Mutating a minibinder against a DUF4180 domain-containing protein

A phenylalanine near the end of the target chain meets side chains from three strands of a 64-residue minibinder. The target is a DUF4180 domain-containing protein from Bacillota.

Target sequence: MEIRVDQRNDSKVAVVVSEDMVIQNVQDALDLMVSVQYNEGCDKIILKKEQIVDDFFELKTKLAGEILQKYTNYQVKLAIVGEFGSYNSKSLHDFII

Starting binder: NNEPMRKYLVALLFPDGSIERFEFEAPESEDPIEVAMDVFVFLEKEARESGSPDQQYIRFLFPL

In silico complex, binder last:
């Protein structure tokens, strides 16, 4: 896993570069957040949809909500970049319609 | 040279489970990761101008 720091104007953002899954559970999300804050001093993270386990995008698992709660408590902002037509999860469709 | 633009769907997931959606435009030449940075900047500016600096949500960005 590699972290690239990107800065545009006043925003300092950590871009996660990995061919492997980055977040599979709440603990992984916490570990990433702490690592990014401690090693890079960023409070913003960008992930690709493919780097996050599909359960995140299923509301019934509550994984997204739990991760959001943790990130909120540590004042870290998360953005996820994906493709609309390439996902197979019905929960993502229900999620954003 | 006109620069072609691409539309993105931005979805914001809030702690109460609600979702807000809007469209965002960026040049087609811009990497979607860089567009996500533009969205961070845009939302921070919106929060500052509205007097609501503490925004707690997950941002989703999808090319249309």
């Amino acid at each position: 896993m590699e972290i690239r720091v990107d800065q545009r104007n006043d925003s300092k953002v950590a871009v996660v570069v990995s061919e492997d899954m980055v977040i599979q559970n709440v603990q992984d999300a916490l570990d990433l957040m702490v690592s990014v804050q401690y090693n890079e001093g960023c409070d913003k993270i960008i992930l690709k949809k493919e780097q996050i386990v599909d359960d995140f995008f299923e509301l019934k698992t509550k994984l997204a909500g739990e991760i959001l709660q943790k990130y909120t408590n540590y004042q870290v902002k998360l953005a996820i970049v994906g493709e609309f037509g390439s996902y197979n999860s019905k929960s993502l469709h229900d999620f954003i319609i | 040279n006109n620069e072609p633009m691409r539309k993105y769907l931005v979805a914001l997931l809030f702690p109460d489970g609600s979702i807000e959606r809007f469209e965002f435009e960026a040049p087609e030449s811009e990497d979607p990761i860089e567009v996500a940075m533009d969205v961070f900047v845009f939302l921070e500016k919106e929060a500052r101008e509205s007097g609501s600096p503490d925004q707690q949500y997950i941002r989703f960005l999808f090319p249309l």

That phenylalanine is target Phe95. The binder's third strand also pairs with the target backbone from Leu78 to Gly82, while its helix lies across the target's sheet. Every structure and every effect on binding here comes from computation, not measurement. Each trial mutates the reference, meaning the best design so far, and residues belong to the binder unless assigned to the target.

1. What is the predicted effect on binding of histidine in place of Gln56 and alanine in place of Leu61? Result: Decline. Loop residue 56 leaves target Thr72 and only grazes target Lys77. Alanine keeps the third strand's backbone hydrogen bonds to target Ile80 and Gly82, though it generally favors strands less than leucine does. Either mutation could be responsible.

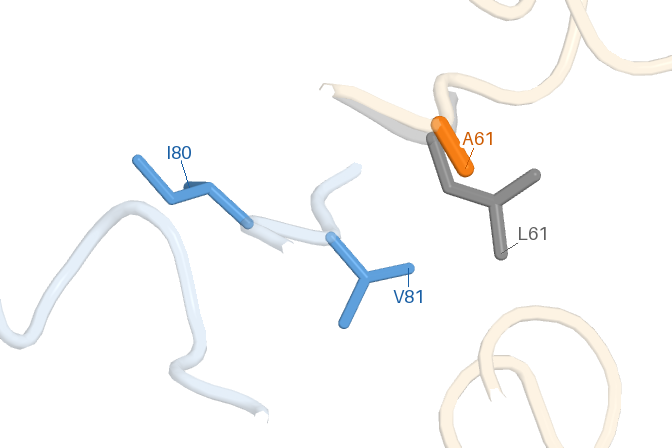
Alanine in place of Leu61, with the old side chain gray, the new one orange, and target Ile80 and Val81 blue. In every panel, a dashed line is a polar contact in that particular model; only those that persist from model to model count as bonds in the text.

2. With valine in place of Ala36 and glutamate in place of Asp38, is predicted binding better, worse or the same? Result: Worse. In the helix, valine keeps target Ile46 and adds Val81, but Ile33 loses target Lys48 and Val81. Glutamate, despite its matching charge, drops the salt bridge to target Arg8. These losses may outweigh the added packing.

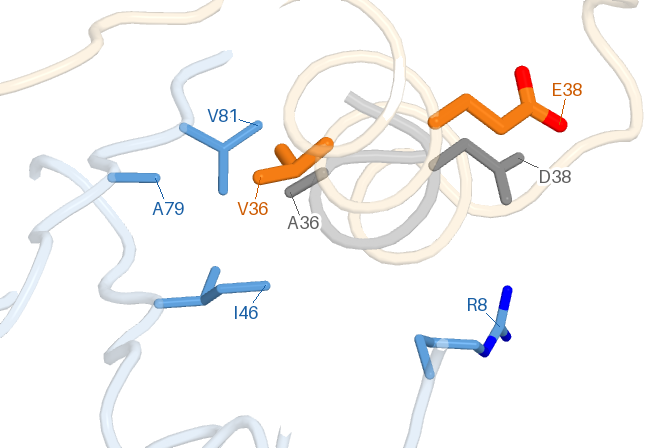
Valine in place of Ala36 and glutamate in place of Asp38, with target Arg8, Ile46 and Val81.

3. Is the design with arginine in place of Ile33 and tyrosine in place of Phe40 predicted to bind more tightly than the reference? Result: No, about as tightly. Ile33 touches target Val15, Ile46, Lys48 and Val81; arginine keeps only target Ile46 and approaches the like charge of target Arg4. Tyrosine preserves the ring's packing and adds hydrogen bonds to the target backbone, so the two helix mutations may offset each other.

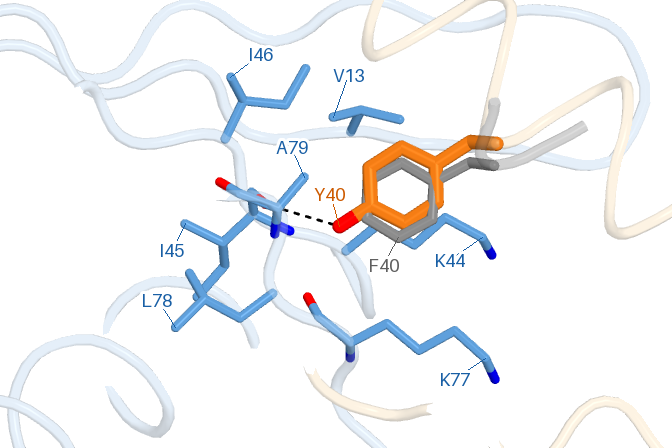
Tyrosine in place of Phe40, with target Val13, Lys44, Ile46 and Lys77.

4. With arginine in place of Met37 and proline in place of Val41, is the binder expected to become less sticky? Result: No, about equally sticky. Like methionine, arginine lies against target Asp6 and Arg8, but attraction to the first may be balanced by repulsion from the second. Position 41 has little contact to lose, and proline's usual strain on a helix brings no evident net cost.

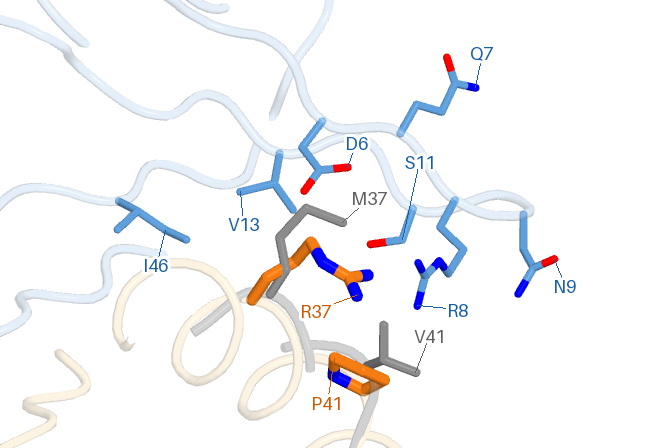
Arginine in place of Met37 and proline in place of Val41, with target Asp6, Arg8 and Asn9.

5. Does tryptophan in place of Glu34 gain or lose predicted affinity? Result: Neither; it is essentially unchanged. This helix position trades a salt bridge with target Arg8 for packing against it, while Ile33 loses target Lys48. Aromatic rings pair well with arginine, which may compensate.

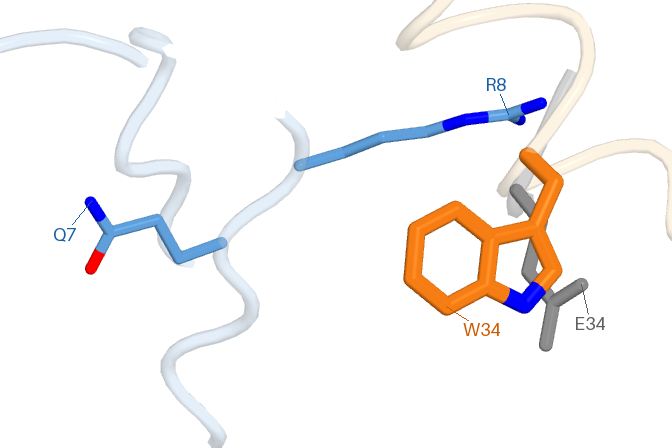
Tryptophan in place of Glu34, with target Gln7 and Arg8.

6. What verdict describes the computed effect on binding of tryptophan in place of Arg59? Result: None. This third-strand position sheds both its packing and its like-charge encounter with target Lys77. Its backbone hydrogen bonds to target Leu78 and Ile80 persist, and they may matter more than the side chain.

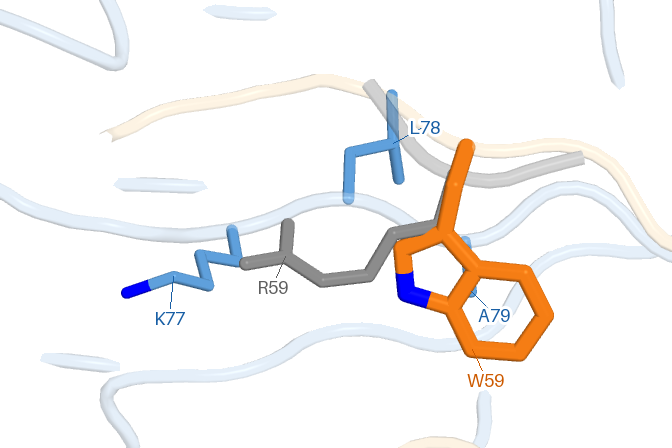
Tryptophan in place of Arg59, with target Lys77, Leu78 and Ala79.

7. Is aspartate in place of Glu44 better, worse or the same for modelled binding? Result: About the same. The shorter acid on the helix loses a hydrogen bond to target Ser11 but keeps salt bridges to target Lys44 and Lys77. Charge seems more important than reach here.

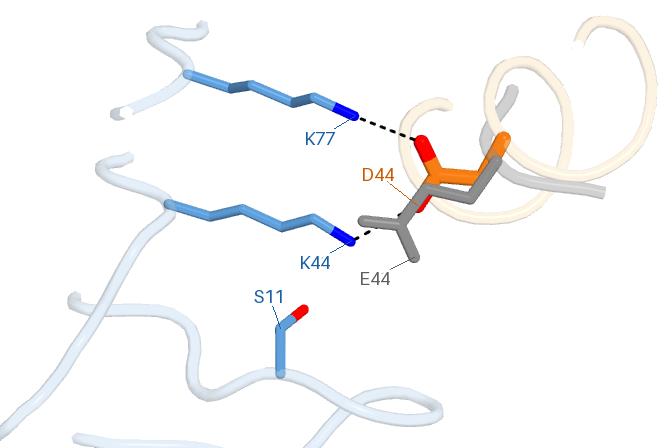
Aspartate in place of Glu44, with target Ser11, Lys44 and Lys77.

8. With glutamate in place of Ile19 and aspartate in place of Glu30, is the binder predicted to hold more tightly? Result: No, less tightly. Ile19, on the second strand, rests against target Phe95, and glutamate gives up that nonpolar contact. This is the likelier cause, since loop residue 30 makes no lasting target contact in either form, but the mutations are not tested separately.

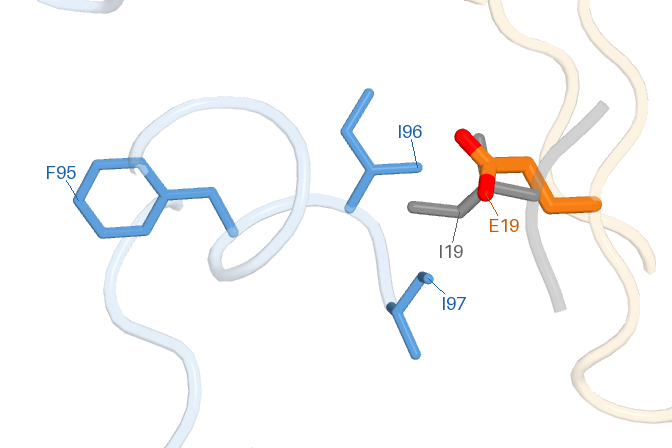
Glutamate in place of Ile19, with target Phe95, Ile96 and Ile97.

9. Do valine in place of Ile33 and alanine in place of Met37 make the modelled binder less sticky? Result: No, about equally sticky. Valine still reaches target Val15 and Ile46, and alanine still meets target Arg8. Their lost contacts with target Lys48, Val81 and Asp6 appear dispensable in this combination.

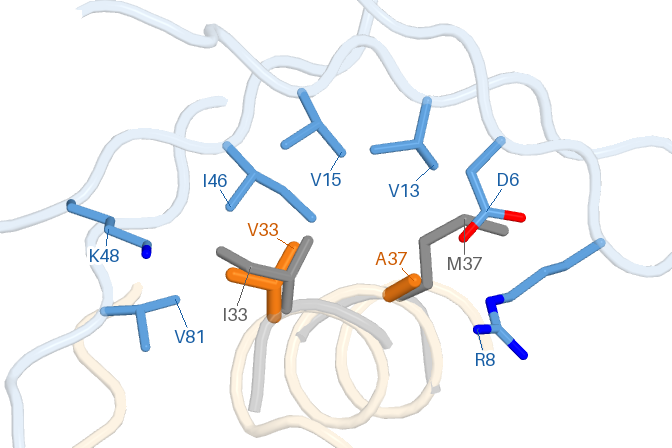
Valine in place of Ile33 and alanine in place of Met37, with target Arg8, Val15 and Ile46.

10. Are tryptophan in place of Ile19 and lysine in place of Glu44 a predicted gain or loss for binding? Result: A loss. Tryptophan maintains contact with target Phe95. The new lysine gives up the salt bridges to target Lys44 and Lys77 and pairs with target Asp10. Charge reversal is a plausible cause, although tryptophan's bulk may contribute.

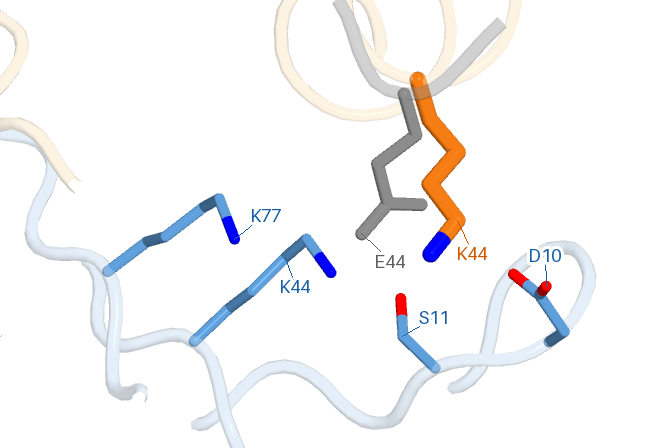
Lysine in place of Glu44, with target Asp10, Lys44 and Lys77.

11. Does valine in place of Leu64 raise or lower computed affinity? Result: Neither; it stays about level. The terminal leucine only brushes target Phe84, and valine makes no consistent contact, so little seems to be at stake.

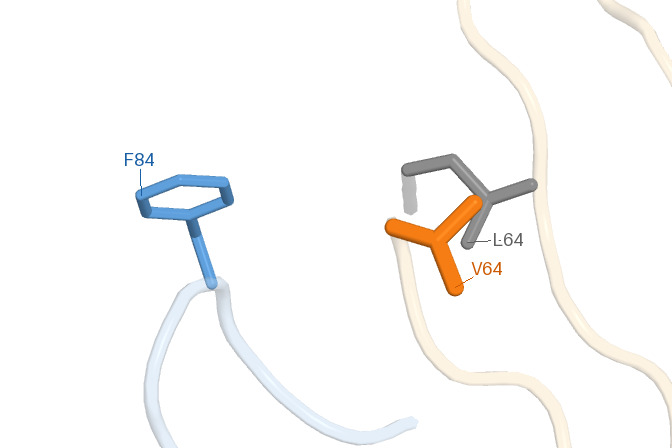
Valine in place of Leu64, with target Phe84.

12. What is the predicted consequence for binding of glutamine in place of Phe40? Result: Improvement. This variant becomes the reference. Phenylalanine lies against target Val13, Lys44, Ile46, Lys77 and Ala79, whereas glutamine touches only target Lys44. Elsewhere, Arg21 gains target Ile97, Tyr57 gains target Lys77, and Arg59 no longer sits near that lysine's like charge. These shifts may help, as may a polar amide beside lysine, but glutamine's own contacts do not explain the gain.

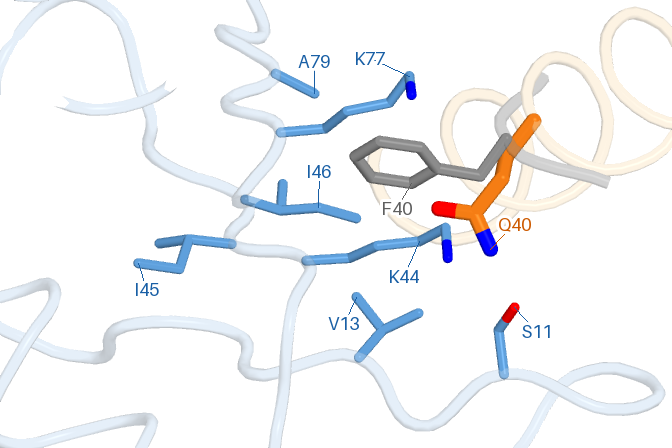
Glutamine in place of Phe40, with target Val13, Lys44, Ile46 and Lys77.

13. With asparagine in place of Gln56 and glutamine in place of Arg59, is predicted binding better, worse or the same? Result: Better. Both mutations join Gln40 in the reference. Asparagine keeps a hydrogen bond to the backbone of target Val76 and exchanges those to target Tyr71 and Lys77 for one to target Thr72. Gln59 preserves the strand pairing with less positive charge, and Leu13 gains target Ala64 and Leu68. The shorter amide may fit the loop better, but neither mutation can be credited alone.

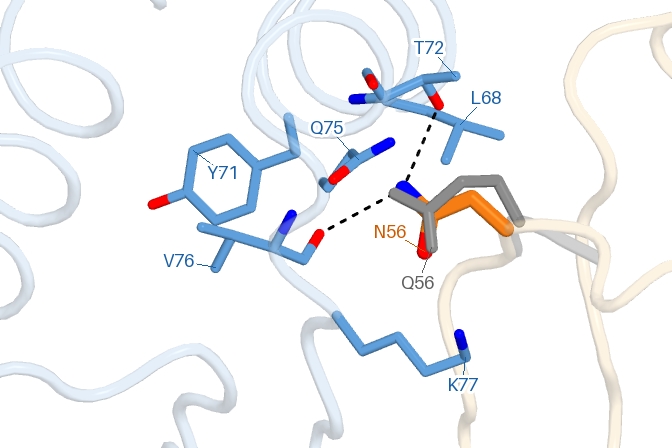
Asparagine in place of Gln56, with target Tyr71, Thr72, Val76 and Lys77.

14. With phenylalanine in place of Ile19, is the design expected to bind more tightly? Result: No, about as tightly. Both side chains lie against target Phe95, suggesting that an aromatic ring and a branched hydrocarbon serve similarly here.

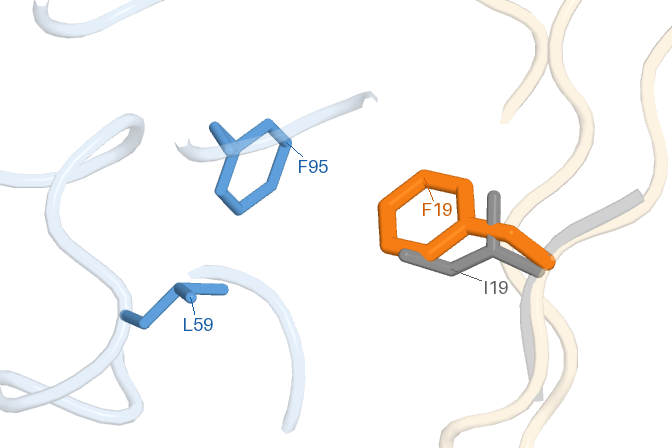
Phenylalanine in place of Ile19, with target Leu59 and Phe95.

15. Is glutamate in place of Asp54 predicted to make the binder less sticky? Result: No, about equally sticky. Either acid forms a salt bridge from this loop to target Lys77, whose flexible side chain probably accommodates the difference in length.

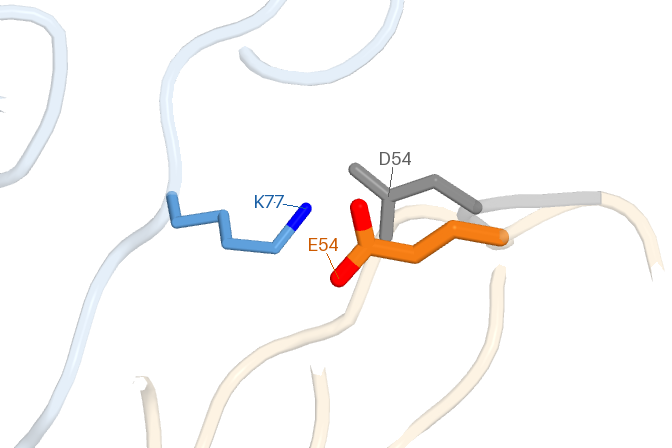
Glutamate in place of Asp54, with target Lys77.

16. Are glutamate in place of Gln40 and tyrosine in place of Ile58 a gain or a loss for computed binding? Result: A large loss. Glutamate only skims target Lys44 and Lys77, forming no salt bridge. On the third strand, tyrosine keeps isoleucine's contacts with target Phe56, Leu68 and Leu78 and hydrogen-bonds to the backbone of target Ala64 and Leu68, both of which Leu13 loses. Crowding of this nonpolar patch may be responsible, though the acid could share the blame.

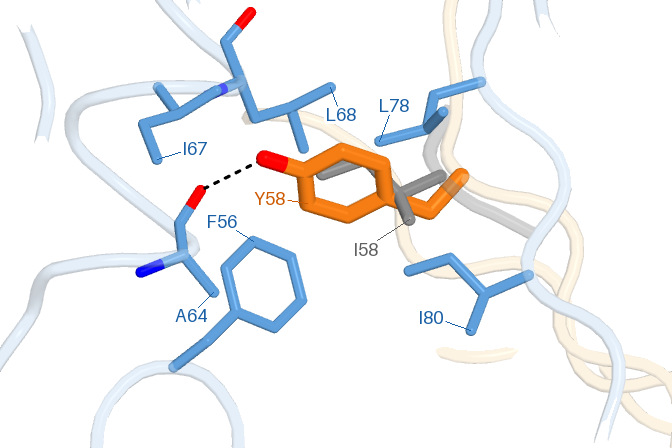
Tyrosine in place of Ile58, with target Phe56, Ala64, Leu68 and Leu78.

17. Does leucine in place of Asn56 gain or lose predicted affinity? Result: It loses predicted affinity. Leucine touches target Thr72, Gln75 and Lys77, but its side chain cannot make asparagine's hydrogen bonds to target Thr72 and Val76. Since the two residues are similar in size, this single mutation suggests that those bonds matter.

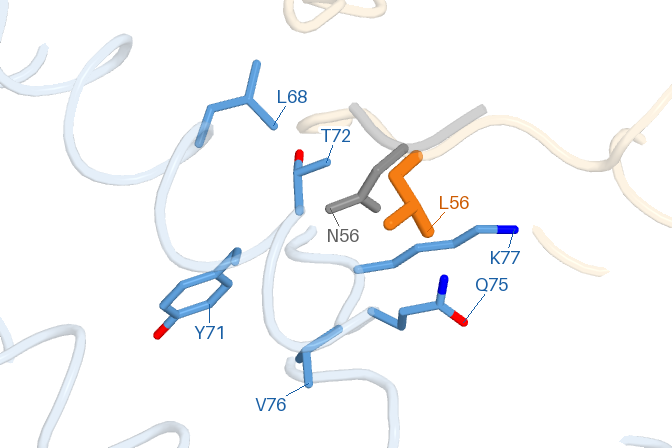
Leucine in place of Asn56, with target Thr72, Gln75, Val76 and Lys77.

18. Briefly, what is the modelled effect on binding of tryptophan in place of Ala36 and tyrosine in place of Asn56? Result: Steep decline. Where alanine hardly reaches the target, tryptophan meets target Val13, Lys44, Ile46 and Ala79. Tyrosine rests on target Lys77 and forfeits asparagine's hydrogen bonds. Leu13, Pro15 and Met37 also lose contacts, so bulk beneath the helix may shift the binder and compound the loss at the loop.

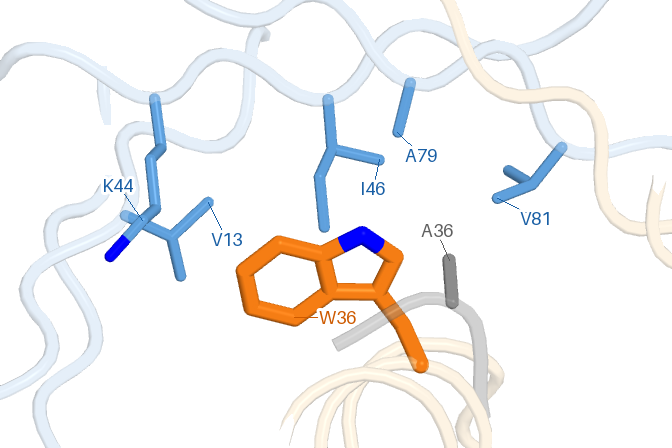
Tryptophan in place of Ala36, with target Val13, Lys44, Ile46 and Ala79.

The best design overall comes from trial 13 and carries glutamine in place of Phe40, asparagine in place of Gln56 and glutamine in place of Arg59. It is predicted to bind far better than the starting design, and its interface is modelled with confidence.

Final binder: NNEPMRKYLVALLFPDGSIERFEFEAPESEDPIEVAMDVQVFLEKEARESGSPDQNYIQFLFPL

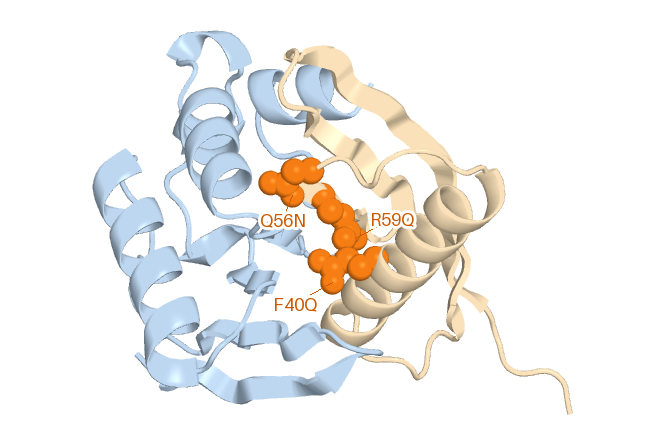
The final complex, with the target pale blue, the binder pale orange, and side chains that differ from the start as orange spheres.

The predictions favor a binder whose third strand pairs with target Leu78, Ile80 and Gly82 through the backbone of residues 59 and 61. Nonpolar side chains accompany this pairing: Ile58 against target Phe56, Leu68 and Leu78, and isoleucine or phenylalanine at 19 against target Phe95. Phe60 and Phe62 add packing, and Arg21 hydrogen-bonds to the end of the target chain, though no trial varies these three.

Polar positions are favored with glutamine at 40, a hydrogen-bonding asparagine at 56 alongside glutamine at 59, and acids of either length at 44 and 54 facing target Lys44 and Lys77. Positions 33, 34, 37 and 64 tolerate the changes tried. The predictions argue against losing the hydrogen bonds at 56. From paired mutations, and so less certainly, they also discourage an acid at 19 or 40, lysine at 44, extra bulk at 36 or 58, alanine at 61, and breaking the salt bridge from Asp38 to target Arg8.